Biochemist: The target is phosphopantetheine adenylyltransferase from Micrococcales, an enzyme of coenzyme A biosynthesis.

Its sequence is: MNRAVCPGSFDPLHNGHIEVIGRAARLFDEVLVAVSTNYAKNYRFSGEERIAFCVDGLAHLPNIRVVPMGAGLLADFCRENGATALVKGLRSSLDFDYELPMATMNRHLAAVETVFLPTGTDFAHVSSTLLKEVAALGGDIRPFVPDAVLRRLNPSAGDGSADADVEEAATDVDGTAGGTP

The starting 94-residue minibinder is: GGEKSYEEMDEIERRLYDAAERLLDYLEEVKDREDVDDEILDLLDEFFDDFIQFRVAPVPDWLGEEKDEIREFIVELILRFIERMKKEVERRRR

Folding the sequences together gives this model.
Amino acid sequence: MNRAVCPGSFDPLHNGHIEVIGRAARLFDEVLVAVSTNYAKNYRFSGEERIAFCVDGLAHLPNIRVVPMGAGLLADFCRENGATALVKGLRSSLDFDYELPMATMNRHLAAVETVFLPTGTDFAHVSSTLLKEVAALGGDIRPFVPDAVLRRLNPSAGDGSADADVEEAATDVDGTAGGTP
Amino acid sequence: GGEKSYEEMDEIERRLYDAAERLLDYLEEVKDREDVDDEILDLLDEFFDDFIQFRVAPVPDWLGEEKDEIREFIVELILRFIERMKKEVERRRR
């Protein structure tokens, strides 16, 4: 089994993330979407909310699993989960200046290869920071985020669906409560 | 609370702590500036995620004698990243 990890804060998840993860899902047998939960103070959304965004926004991909990633080495996380690859979107040469040394270190620490996927041009300028700013100013972010994220950034968006998005979005991320390998 | 004090750290631990503090200080500085591109803020956030994996978790025991070399590599990477971001902010202001 070729299993990959796509790590990130996903604060919030946006369509650029989904595009890269979807392409990773075509290259590997399984993709773990690892949501960082060790920076709660620095996040706009709680770890539970960010996991829920990912569960909802990636539900169309049959071979992904959303998992929390706590404190610890990313290389150890990969080893503990039987992943041999990290997948990251590559946006520019600026990304590469630090991604290459990190990839080399992770290979040394845990024999994990890093695979870079070029970010699609439709979402090259989408970022979680920009989306939060645009939403705060009343701008239209609908083209760039899944519905669950839109509803949380715009509370009035909840008029069409009572159930699917809000209540149990964070409940069963694969029984994560005790499932750490 | 429960954290080792700066005074209790050995020399390489202090250098790693200082590098982490410089990264956090820079992140706080630029998030208040209206003229900093969101791409740079995203890169800082992603790098901070990558950095915390080294700061919080111990370097694995199986590395043995390479522990301090790995720690020095991480310190250097952090400082070079900060300098790279500062240069990019200045270039984009023009």

What is the site like?

Structural biologist: It is a largely helical surface, with hydrophobic patches among charged residues and polar loops, facing the binder's second and third helices. All structures and outcomes here are computed, not measured.

Biochemist: How is binding affected by changing the binder's D to L at position 50 and Q to T at position 53?

Structural biologist: It isn't, really, in the prediction. L50 trades a salt bridge with target K88, and an unfavorable closeness to E99, for packing against M102. T53 loses a hydrogen bond to the target's L74 backbone but touches G72 and L73. Gains may offset losses. The starting design remains the current lead.

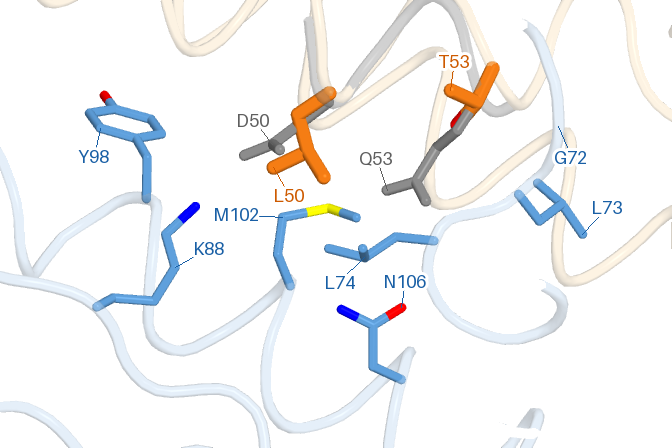
D to L at position 50 and Q to T at position 53, with old side chains gray, new ones orange, and target residues, including L73, K88 and M102, blue. In every panel, a dashed line is a polar contact in that particular model; a bond that most other predictions lack is treated as absent in the text.

Biochemist: Do D to A at position 49 and E to D at position 66 make it a weaker binder?

Structural biologist: Yes, it is predicted to be far weaker. Binder D49 hydrogen-bonds with target S9 and lies against Y39, while binder E66 hydrogen-bonds with target H108. Alanine lacks a polar side chain and aspartate has less reach, so either could be responsible, but the variant has no reliable pose to inspect.

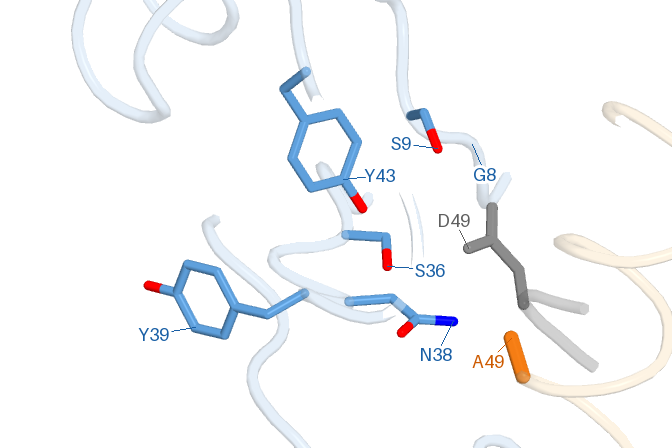
D to A at position 49, with target S9, S36 and Y39.

Biochemist: Does binding survive E to I at position 39 and M to I at position 85 intact?

Structural biologist: No, predicted binding weakens. Isoleucine cannot reproduce the hydrogen bond from binder E39 to target S92, and may fit target L94 less well than the binder's flexible M85. The new contacts are uncertain.

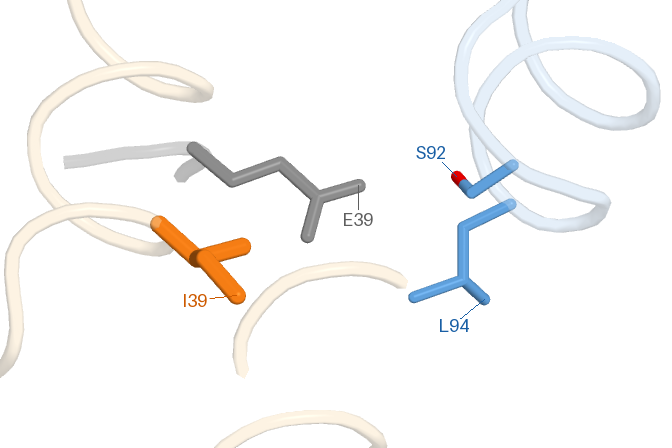
E to I at position 39, with target S92 and L94.

Biochemist: What do you predict for complex formation with F to I at position 48 and L to N at position 63?

Structural biologist: It is predicted to be essentially unaffected. I48 touches target K41, where phenylalanine has no steady partner, while polar N63 gives up a loop contact with target L109. The binder shifts and loses some packing on target M102 and L73. Neither substitution is kept.

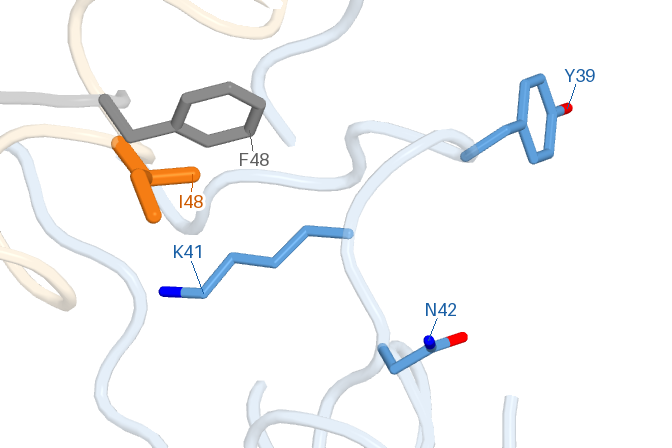
F to I at position 48, with target Y39, K41 and N42.

Biochemist: Do Q to L at position 53 and R to W at position 84 make the association less stable?

Structural biologist: Yes, the modelled association is much less stable. Leucine cannot replace glutamine's hydrogen bond to the target's L74 backbone, nor tryptophan arginine's salt bridge with target D97. Without a trustworthy pose, those are only plausible causes.

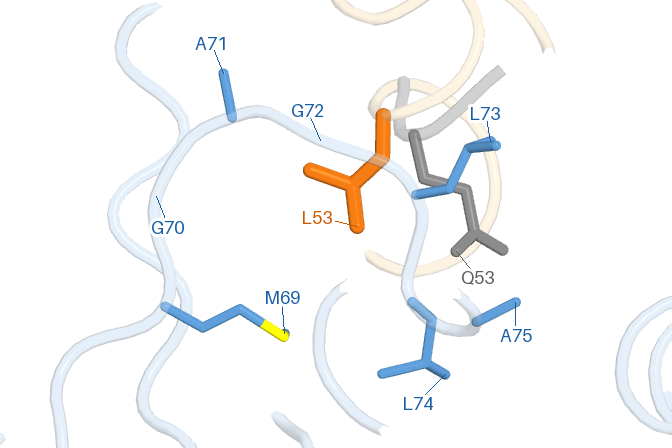
Q to L at position 53, with target G72, L73 and L74.

Biochemist: Do I to N at position 70 and E to V at position 88 leave binding intact?

Structural biologist: No, they are expected to impair it. On the binder's third helix, I70 rests on target M105, and E88 on target L94. Polar asparagine probably suits methionine poorly, though valine may contribute and the variant's placement is unclear.

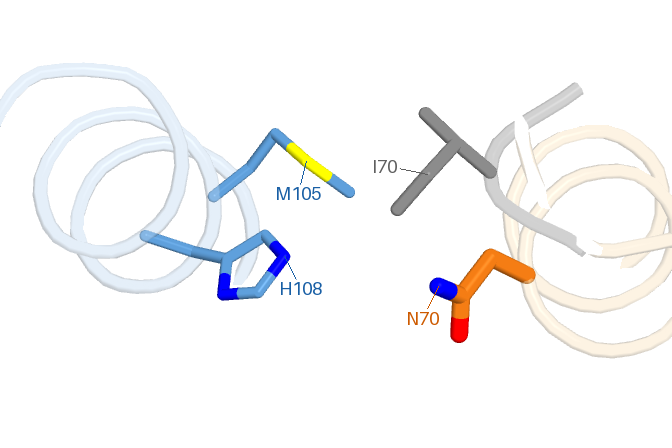
I to N at position 70, with target M105 and H108 and the variant overlaid on the earlier pose.

Biochemist: How is binding affected by R to K at position 84 alone?

Structural biologist: Hardly at all, by prediction. Lysine preserves both the salt bridge with target D97 and the packing against L94, suggesting that either long, positive side chain serves. The current lead keeps arginine.

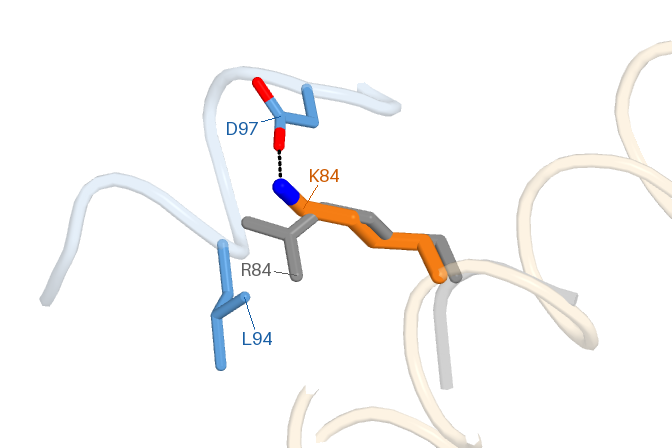
R to K at position 84, with target L94 and D97.

Biochemist: Do D to E at position 50 and L to K at position 77 weaken the binder?

Structural biologist: No, computed binding is about unchanged. E50 still pairs with target K88, remains near E99 and also touches M102. K77 loses leucine's packing against target P101 and M102, while binder F51 gains contact with that methionine, perhaps compensating. Neither is carried forward.

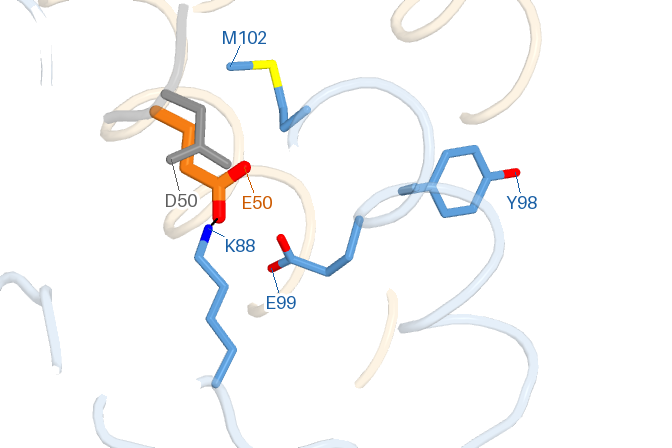
D to E at position 50, with target K88, E99 and M102.

Biochemist: Does binding survive D to S at position 45 and P to M at position 58 intact?

Structural biologist: No, it is predicted to weaken. Binder D45 has no steady partner in the current lead, and P58 only grazes target L73, so contacts don't explain this. Losing proline might loosen the binder's loop, but the variant cannot be placed reliably.

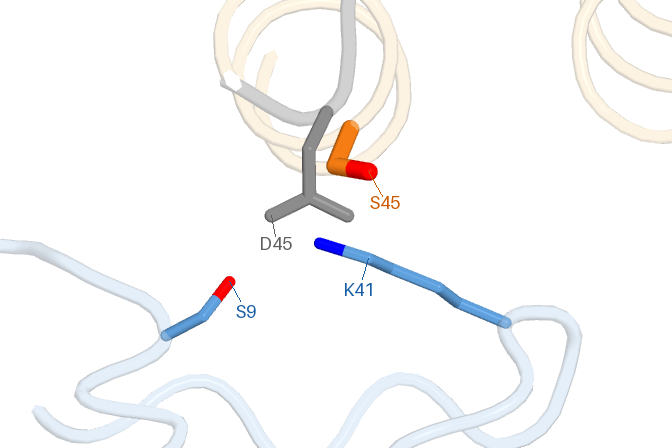
D to S at position 45, with target S9 and K41.

Biochemist: What does F to L at position 48 do to complex formation?

Structural biologist: Complex formation is predicted to be favored, and this becomes the current lead. Neither side chain steadily touches the target in this comparison, so the effect may be indirect. Along the same second helix, D45 gains a backbone hydrogen bond with target K41, D49 bonds with target Y43, and F51 meets target M102, although binder F54 and L63 lose contacts.

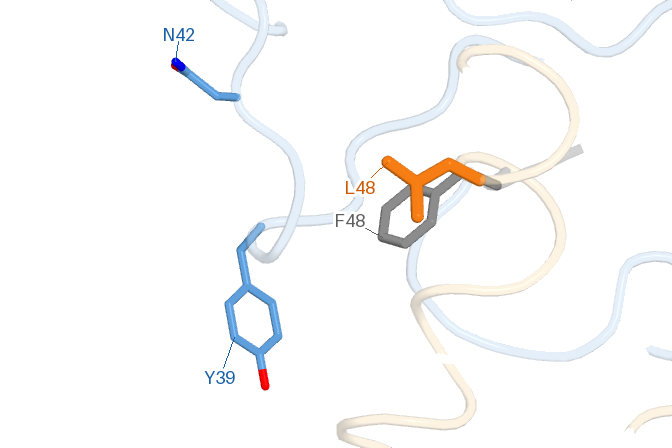
F to L at position 48, with target Y39 and N42.

Biochemist: Do E to N at position 3 and D to E at position 45 destabilize the association?

Structural biologist: Yes, it is predicted to be less stable. Position 3 has no steady target contact either way. E45 retains a salt bridge with target K41 but loses the backbone hydrogen bond, and contacts with target A40, G72 and D76 also go. The longer side chain may disturb the local fit.

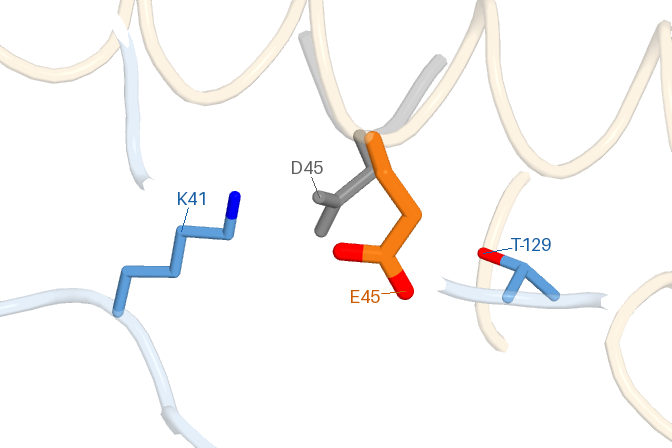
D to E at position 45, with target K41 and T129.

Biochemist: Do I to A at position 52 and V to L at position 59 leave binding intact?

Structural biologist: Yes, and predicted binding improves, so both join L48 in the current lead. A52 gives up packing against target N38 and A40, while the longer L59 reaches from the loop to target L73. Binder Q53 also settles against that leucine. Covering it may outweigh the losses, but neither substitution can be credited alone.

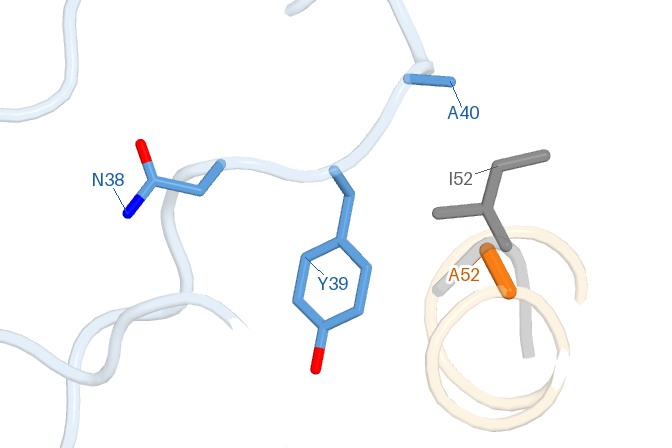
I to A at position 52, with target N38, Y39 and A40.

Biochemist: How is binding affected by D to S at position 49 and Q to E at position 53?

Structural biologist: Very negatively, in the prediction. S49 keeps the hydrogen bond to target S9 but loses the salt bridge that aspartate now makes with target K41. E53 leaves target L73 and L74 for N38 and A71. Removing one charge and introducing another may unsettle both contacts.

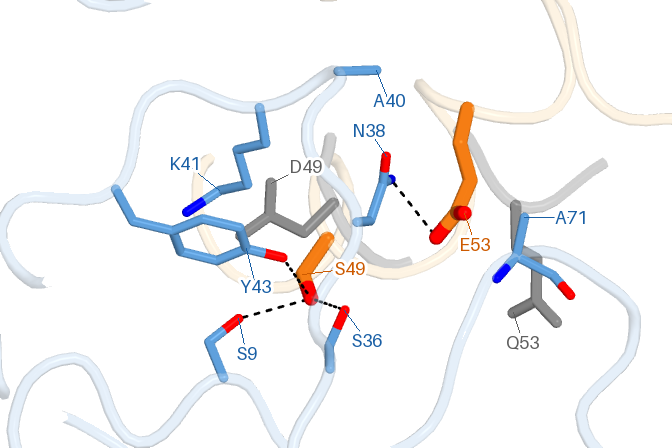
D to S at position 49 and Q to E at position 53, with target S9, N38 and K41 and the old binder overlaid on the new pose.

Biochemist: Do F to K at position 47 and L to Y at position 48 make it a weaker binder?

Structural biologist: No, a stronger one by prediction, and both are kept. K47 still lies against target Y98 and adds a salt bridge with E99, despite the target's positive K88 nearby. Y48 contacts target N38 as well as K41, which leucine touches by this stage. The binder's first helix also engages target A40 and N42. Charge pairing and broader packing may both help.

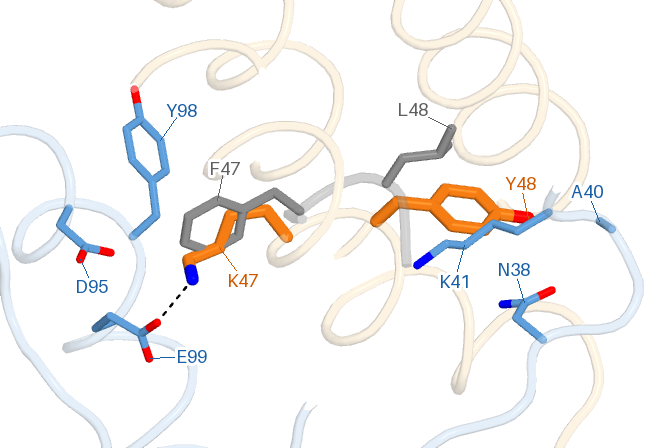
F to K at position 47 and L to Y at position 48, with target N38, K41, Y98 and E99.

Biochemist: Does binding survive D to R at position 45 and Q to D at position 53 intact?

Structural biologist: No, modelled binding weakens greatly. R45 exchanges the salt bridge with target K41 for a hydrogen bond to T129, and D53 abandons target L73 and L74 for Y39. The binder shifts, losing those first-helix contacts. Charge reversal beside a lysine and a short acid beside leucines are both plausible causes.

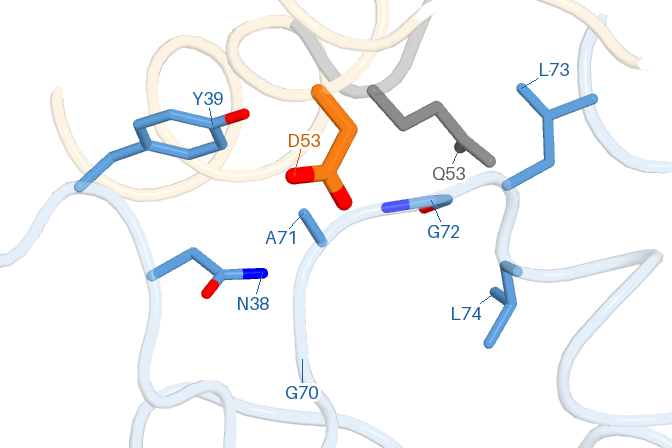
Q to D at position 53, with target Y39, L73 and L74.

Biochemist: Which design is best overall?

Structural biologist: The one carrying K47, Y48, A52 and L59. It is predicted to bind far better than the start, with a confidently modelled interface.

Its sequence is: GGEKSYEEMDEIERRLYDAAERLLDYLEEVKDREDVDDEILDLLDEKYDDFAQFRVAPLPDWLGEEKDEIREFIVELILRFIERMKKEVERRRR

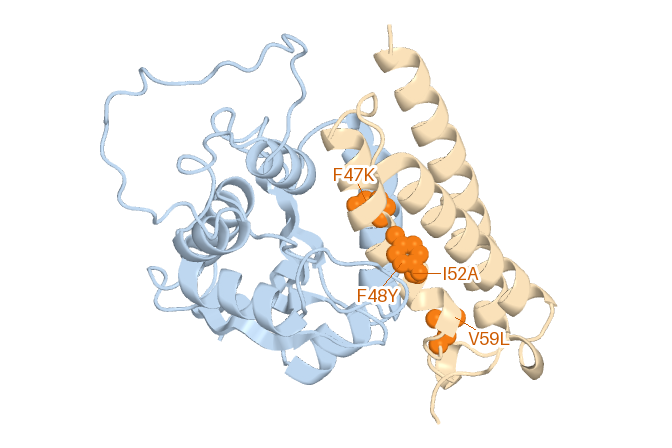
The whole final complex, with the target pale blue, the binder pale orange and side chains that differ from the start as orange spheres.

Biochemist: So what does this target want from a binder?

Structural biologist: The predictions favor a second helix with well-placed charges: D45 and D49 facing target K41, E46 facing target R91, and K47 facing target E99. They favor Y48 against target N38 and K41, and Q53 at the target's L74 backbone. Small A52 paired with L59 also helps, although L59's direct contact is not evident in the final complex.

Hydrophobic binder residues cover the rest: F51, F54, I70 and F73 on the target's P101, M102 and M105 patch, W62 on target L109, F81 on target Y98, and L43 and M85 on target L94. Binder position 84 accepts arginine or lysine opposite target D97, and position 50 tolerates an acid or leucine.

The predictions argue against replacing D45 or D49, making position 70 polar, or putting leucine or an acid at position 53, where threonine is tolerated. Those cautions all come from paired substitutions, so each position's share remains an inference.